The target is a DUF2179 domain-containing protein from Oscillospiraceae, and the sequence shown may be just one domain of it. Its site consists of β-strands and neighbouring loops, against which a 65-residue minibinder sets a strand and two helices. All structures and binding effects described here come from computational prediction, not from experiment.

Target sequence: MYGMGAGKLVVIITNKSQEAAEEIGKISGRGSTAIQAMGTYTKQKKNVLLCACSSSQAYLIRNVVHRIDPGAFVMLTETSEVYGEGYIHTKV

Starting binder: HDFEFEAEAPGYPEEALKELAELVRELIREIEKGMSPESRRRITRLMRKLYRVIIKAEREAAAAQ

Folding the sequences together gives this model.
């Protein structure tokens, strides 16, 4: 079995990471890497999901994540574009 | 803005999980600085390194099965 379909990284920051990870698994067939961040100052938690996937999967993942959490931060490697209401949109 | 990171991925080597956590910490700090041209370049390099670490870790986890 070959893992030759991956070519993008999608970085997702969301408080709804369980739901996002489930939908990402359906799209990519890969588990996402969950990284949990906790602010030592406030004990607030942030969840970061990392998913290596194809270009078409990256856009499907972005769309489903934004449906689950419209304020989620989503970044893709190829364009360095940032999506989500909590962060600055970039277009070069 | 100090964050402790815990990475979780089935079968990934412990060293890969630590490296992913460090890169994510650096990524978040760069994002919080704003999206200047310099920050965007650093973010792009960090994301490409994250990708390579993940792919290597996935291959190693698959080989251990």
């Amino acid at each position: 079995m070959y893992g030759m379909g991956a070519g993008k990284l999608v970085v997702i920051i969301t408080n709804k990471s369980q739901e996002a990870a489930e939908e990402i698994g359906k799209i990519s067939g890969r588990g996402s890497t969950a990284i949990q961040a906790m602010g030592t100052y406030t004990k607030q938690k942030k969840n970061v999901l990392l998913c290596a996937c194809s270009s078409s999967q990256a856009y499907l993942i972005r769309n489903v994540v934004h449906r689950i959490d419209p304020g989620a931060f989503v970044m893709l490697t190829e364009t360095s574009e940032v999506y989500g209401e909590g962060y600055i949109h970039t277009k070069v | 803005h100090d964050f402790e990171f815990e990475a979780e991925a089935p079968g990934y080597p412990e060293e890969a999980l630590k490296e992913l956590a460090e890169l994510v910490r650096e990524l978040i700090r760069e994002i919080e600085k704003g999206m200047s041209p310099e920050s965007r370049r650093r973010i792009t390099r960090l994301m490409r390194k994250l990708y390579r670490v993940i792919i290597k870790a996935e291959r190693e986890a698959a080989a251990a099965q």

Each mutant is built on the best binder so far, called the template, and is compared with it. Replacements always refer to the binder.

The first mutant is E8D+Y12H. Binder loop residue E8 shares a backbone hydrogen bond with target A34, and Y12 hydrogen-bonds to target T33. The predicted outcome for binding is a decline. No reliable bound arrangement emerges, so the shorter side chains cannot be judged separately.

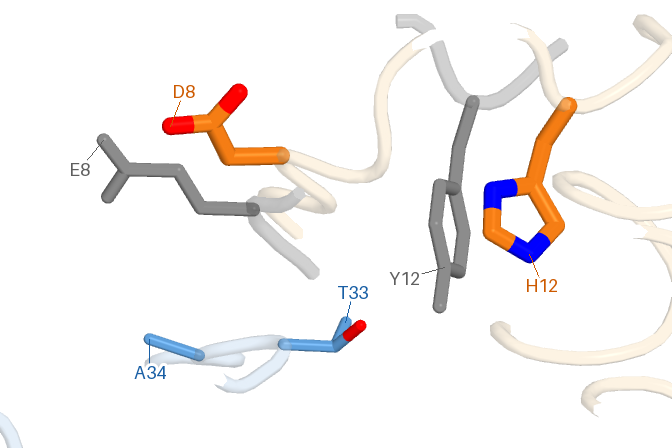
E8D+Y12H beside target T33 and A34, with old side chains gray, new ones orange and target residues blue. These views use one predicted model apiece and draw its polar contacts as dashes; the discussion ignores those that don't recur across predictions.

M47I+L50F alters the second helix, where M47 lies against target L9, V11, M75, L76 and T77, and L50 against target L9. The pair is a large predicted loss for binding. The complex cannot be modelled with confidence. Branched isoleucine or bulky phenylalanine may fit this hydrophobic patch poorly.

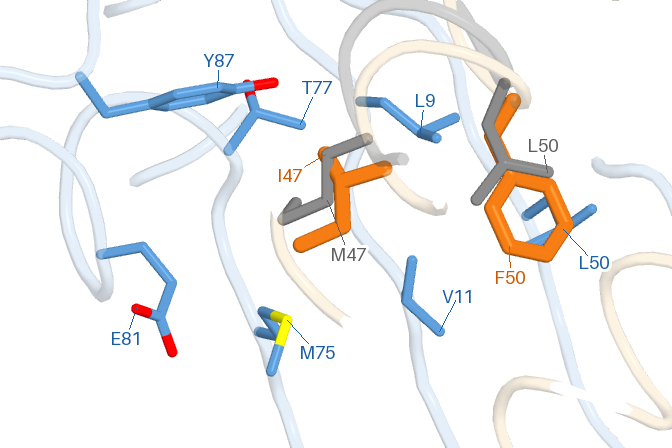
M47I+L50F with target L9, V11, L50, M75 and T77.

M47K changes only the methionine on that patch. For this mutant, the interface is predicted to bind far worse, again without a dependable docked structure. Lysine is similarly long and flexible, but its charge is probably costly to bury among nonpolar groups.

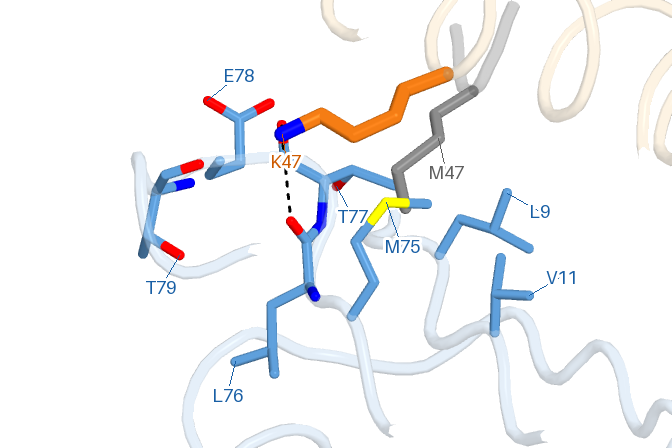
M47K with target L9, V11, M75, L76 and T77.

In F5V+T44N, the binder's strand gives up a ring resting on target A37, and its second helix a threonine hydrogen-bonded to target S80. The mutant is expected to bind more strongly and becomes the template. V5 still covers A37, while N44 only grazes target E81. Binder V24 and I31 lose contact with target L50 and Y87, respectively. Valine favors strands, but the contacts do not explain the gain.

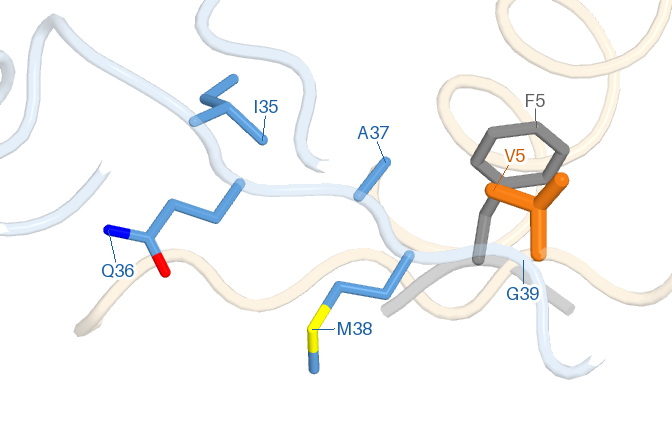
F5V with target I35, Q36, A37, M38 and G39.

Next comes F3Y+Y51H. Strand residue F3 touches target G39 and K46, and Y51 in the second helix lies on target G7, K8, L9 and A52. The modelled outcome is improved binding, and both replacements are kept. Y3 additionally reaches target A37 and M38. H51 leaves A52, keeps the other contacts and hydrogen-bonds to the backbone of target A6, as Y51 did in the starting design. Either polar ring could account for the benefit.

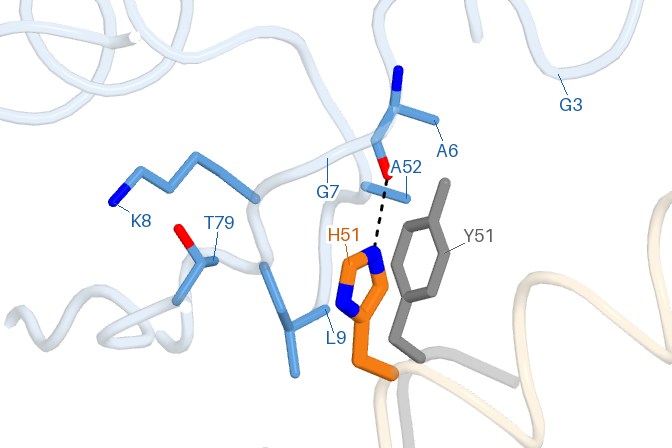
Y51H with target A6, G7, K8, L9 and A52.

A7V+I28L+M35F spans strand, first helix and loop. A7 touches target I35, I28 touches target K46, and M35 skims target M75. The combination is a predicted gain for binding and becomes the template. V7 stays on I35, L28 only brushes target I13, A37 and V48, and binder V24 loses target V48. F35 settles on target F73 and V82, a plausible source of hydrophobic burial, though its contribution is not isolated.

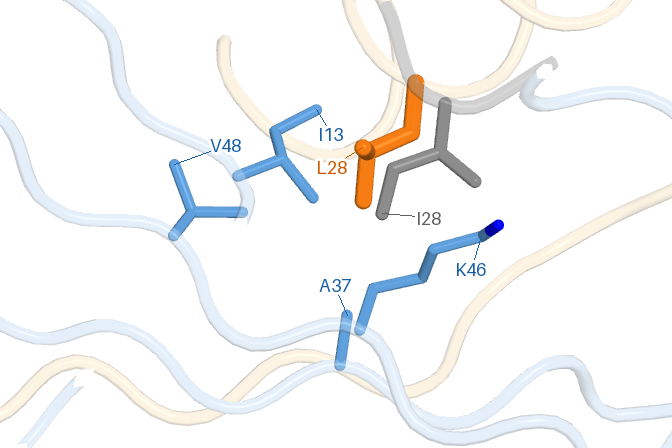
I28L with target I13, A37, K46 and V48.

I31W+L50W replaces I31, which sits on target F73, and binder L50, which lightly touches target L9 and L50. The interface is computed to bind far worse. W31 extends to target I13 and K46, but W50 finds no stable partner. Binder M47 loses target L76, and H51 loses target K8, suggesting that the added bulk displaces the second helix.

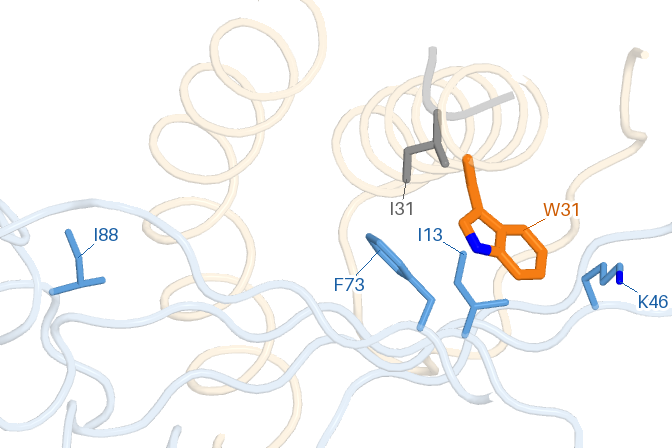
I31W with target I13, K46, F73 and I88.

I55V trims a second-helix residue in marginal contact with target A6, R30 and A52. Binding is expected to be on par with the template, which is retained. V55 grazes only A52, so the missing methyl group probably contributed little.

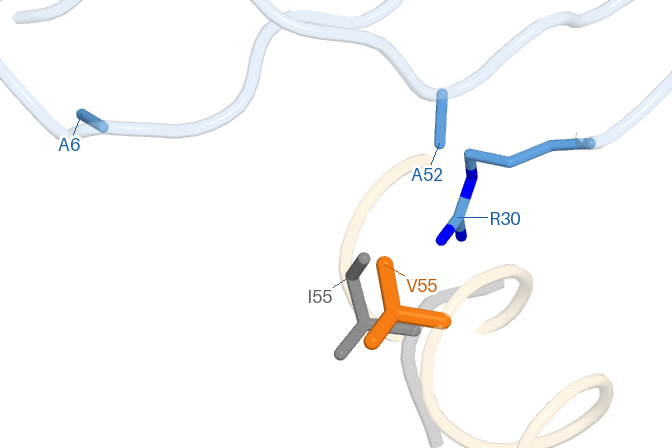
I55V with target A6, R30 and A52.

In V5Y+M47L, the outgoing valine skims target I35, Q36 and A37, and the methionine contacts target V11, M75, L76 and T77. The predicted outcome is a steep decline in binding. Y5 rests on I35 and A37, but L47 misses L76. Nearby contacts shift too, with binder L27 leaving target V11 and I43 leaving target M75. The patch may need methionine's unbranched reach, although Y5 could also be responsible.

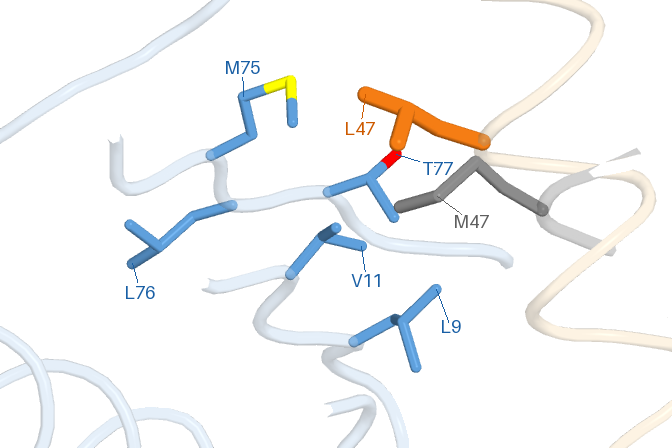
M47L with target L9, V11, M75, L76 and T77.

D2E+V7F changes D2, which hydrogen-bonds to target T40 through the backbone, and V7, which lies on target I35. The pair is a modelled loss for binding. E2 keeps the backbone pairing but drops another hydrogen bond to T40, while F7 spreads over target T33 and I35. The ring may crowd the paired strands.

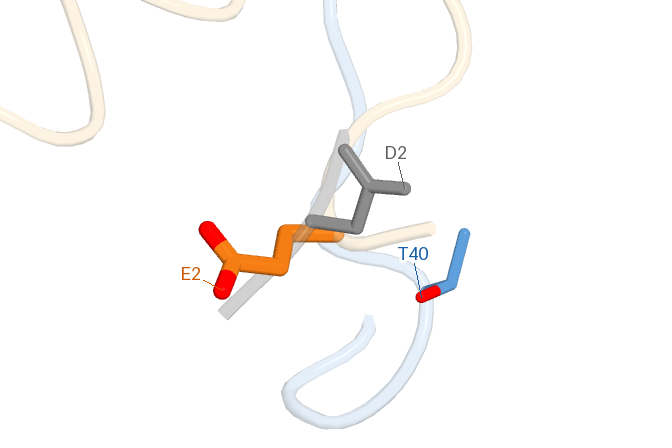
D2E with target T40.

Y12E exchanges the loop tyrosine that hydrogen-bonds to target T33. The interface is predicted to bind worse. E12 makes no lasting contact with the target. As with the earlier histidine, the side chain may lack the reach to place a polar group against T33.

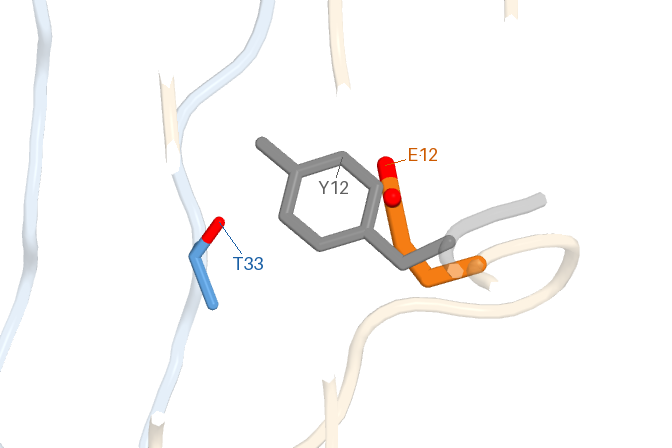
Y12E with target T33.

E8L replaces a glutamate that lies against target A34 and pairs with its backbone. The mutant is expected to bind far more strongly and becomes the template. L8 preserves both interactions and also rests on target Q36. Leucine probably covers this surface better and shields the backbone hydrogen bond, without the cost of stripping water from a charge.

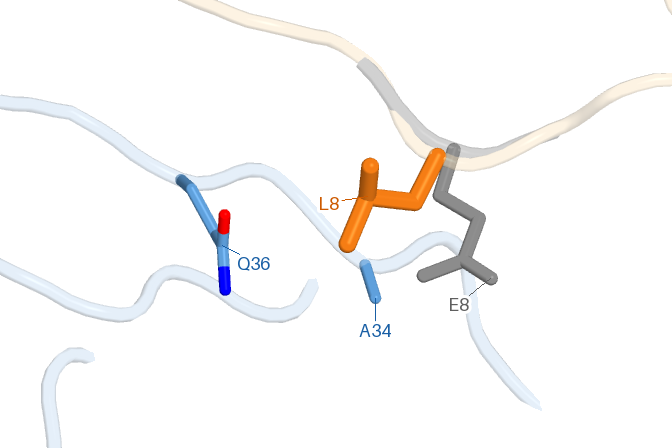
E8L with target A34 and Q36.

L8A+I31P changes that leucine on target A34 and Q36, together with the isoleucine on target F73. The computed outcome is a sharp decline in binding, with no trustworthy placement of the binder. Alanine offers little cover, and proline, lacking a backbone NH, probably disrupts the first helix.

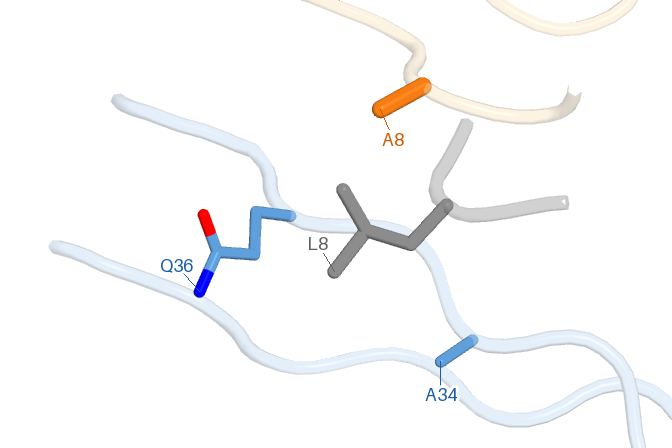
L8A, laid onto the earlier design's pose, with target A34 and Q36.

L8E+F35G replaces the same leucine and the phenylalanine now touching target F73, V82 and Y87. This is a predicted loss for binding. E8 keeps its A34 interactions and hydrogen-bonds to target Q36, while G35 has no persistent contact. Undoing the beneficial E8L could suffice to explain the result, so the cost of removing the ring is uncertain.

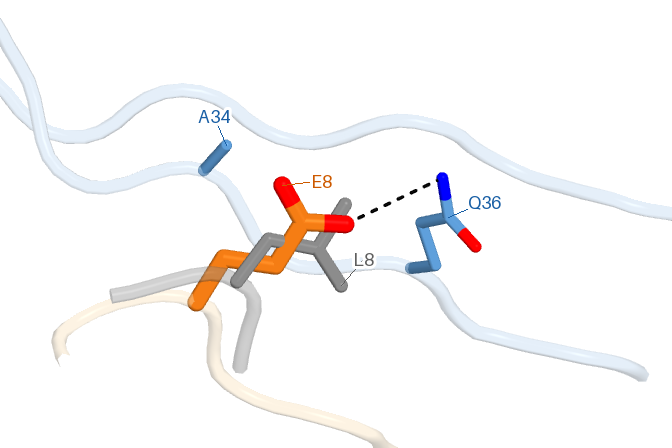
L8E with target A34 and Q36.

E58M substitutes the second-helix glutamate that forms a salt bridge with target R30. The modelled interface binds about as well, and the template stays. M58 lies against R30, perhaps trading the ion pair for comparable nonpolar contact.

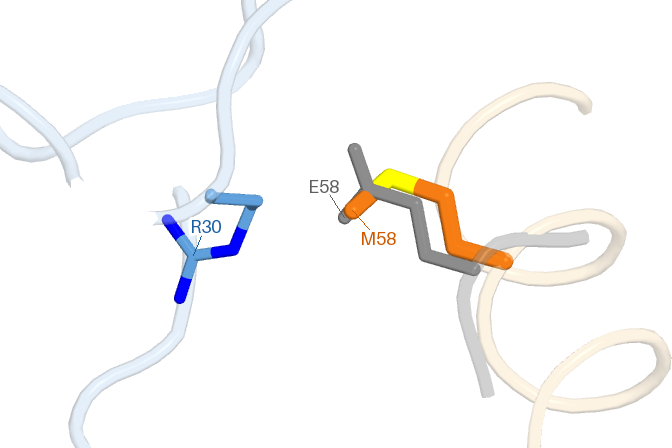
E58M with target R30.

E58K reverses the charge of the same partner of target R30. Binding is expected to be on par with the template, which again stays. K58 hydrogen-bonds to the R30 backbone. With negative, neutral and positive side chains all tolerated, the salt bridge seems dispensable.

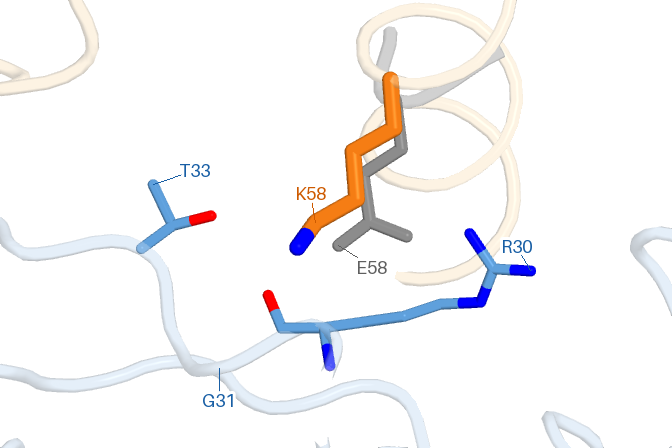
E58K with target R30, G31 and T33.

D2E alone lengthens the acidic residue hydrogen-bonded to target T40. The predicted outcome is essentially no change in binding, and it is not adopted. E2 retains the hydrogen bonds, which rely largely on backbone. This points to V7F in the earlier D2E+V7F loss, although the template has since changed.

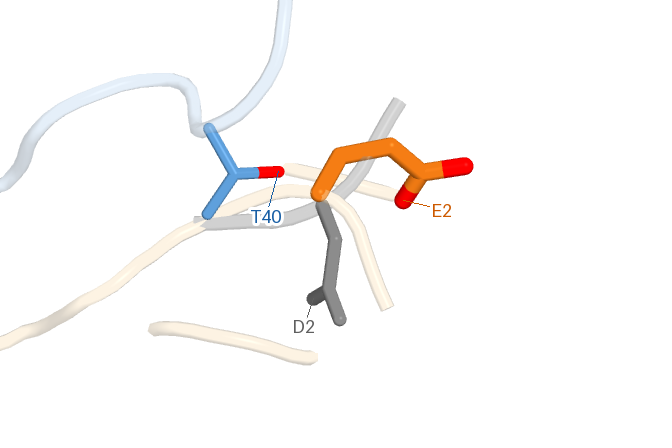
D2E with target T40.

F35I+H51I replaces two rings. F35 contacts target F73, V82 and Y87, while H51 lies on target G7, K8 and L9 and hydrogen-bonds to the target A6 backbone. The pair is a computed loss for binding. I35 of the binder keeps only Y87, and I51 only K8 and L9. Reduced coverage, the missing hydrogen bond or both may be responsible.

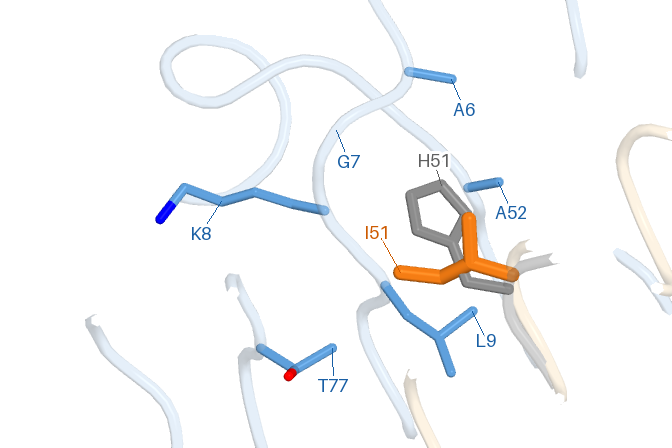
H51I with target A6, G7, K8 and L9.

A9R+L27I changes a loop alanine that grazes target T33 and a first-helix leucine lying on target V11 and M75. The interface is predicted to bind far worse. R9 rests on T33 and hydrogen-bonds to it, but I27 only brushes M75. Binder I43 also loses target M75, and M47 loses target L9. Disturbed hydrophobic packing plausibly outweighs the new polar contact.

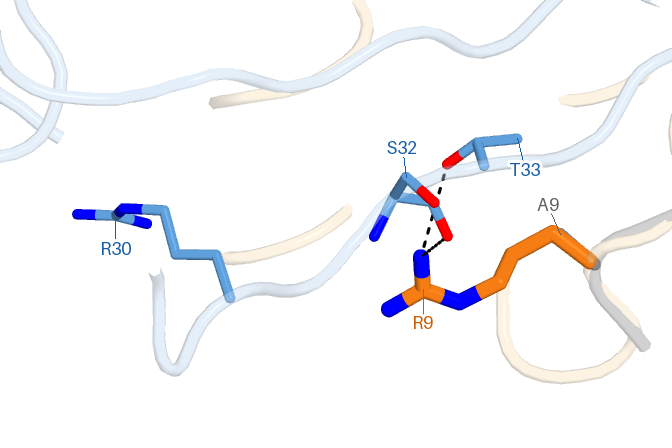
A9R with target R30, S32 and T33.

The best design overall is the template established by E8L, carrying F3Y+F5V+A7V+E8L+I28L+M35F+T44N+Y51H. Its interface is modelled with confidence, and it is predicted to bind far better than the starting binder.

Final binder: HDYEVEVLAPGYPEEALKELAELVRELLREIEKGFSPESRRRINRLMRKLHRVIIKAEREAAAAQ

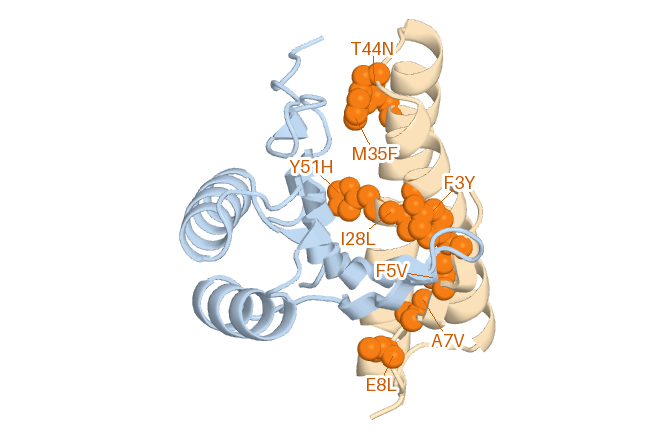
The final complex, with the target pale blue, the binder pale orange and side chains that differ from the start as orange spheres.

The predictions favor a binder whose positions 2, 4, 6 and 8 pair through their backbone with target T40, M38, Q36 and A34. The clearest side-chain preferences are leucine over glutamate at 8, tyrosine at 12 to reach target T33, and uncharged, flexible methionine at 47 on the patch around target L9, V11 and M75.

With less certainty, because they were changed only in combination, the models favor compact valines at binder positions 5 and 7, leucine at 27 and isoleucine at 31. They also favor phenylalanine at 35, against target F73, V82 and Y87, and hydrogen-bonding rings at 3 and 51. Binder positions 2, 55 and 58 tolerate the replacements tried singly.

Predicted binding suffers from lysine at binder position 47 and glutamate at 12. It also suffers in combinations that put a branched residue at 47, proline or tryptophan at 31, or a large ring at 7 or 50. A new contact is no assurance of a predicted gain, particularly when the existing hydrophobic packing loosens around it.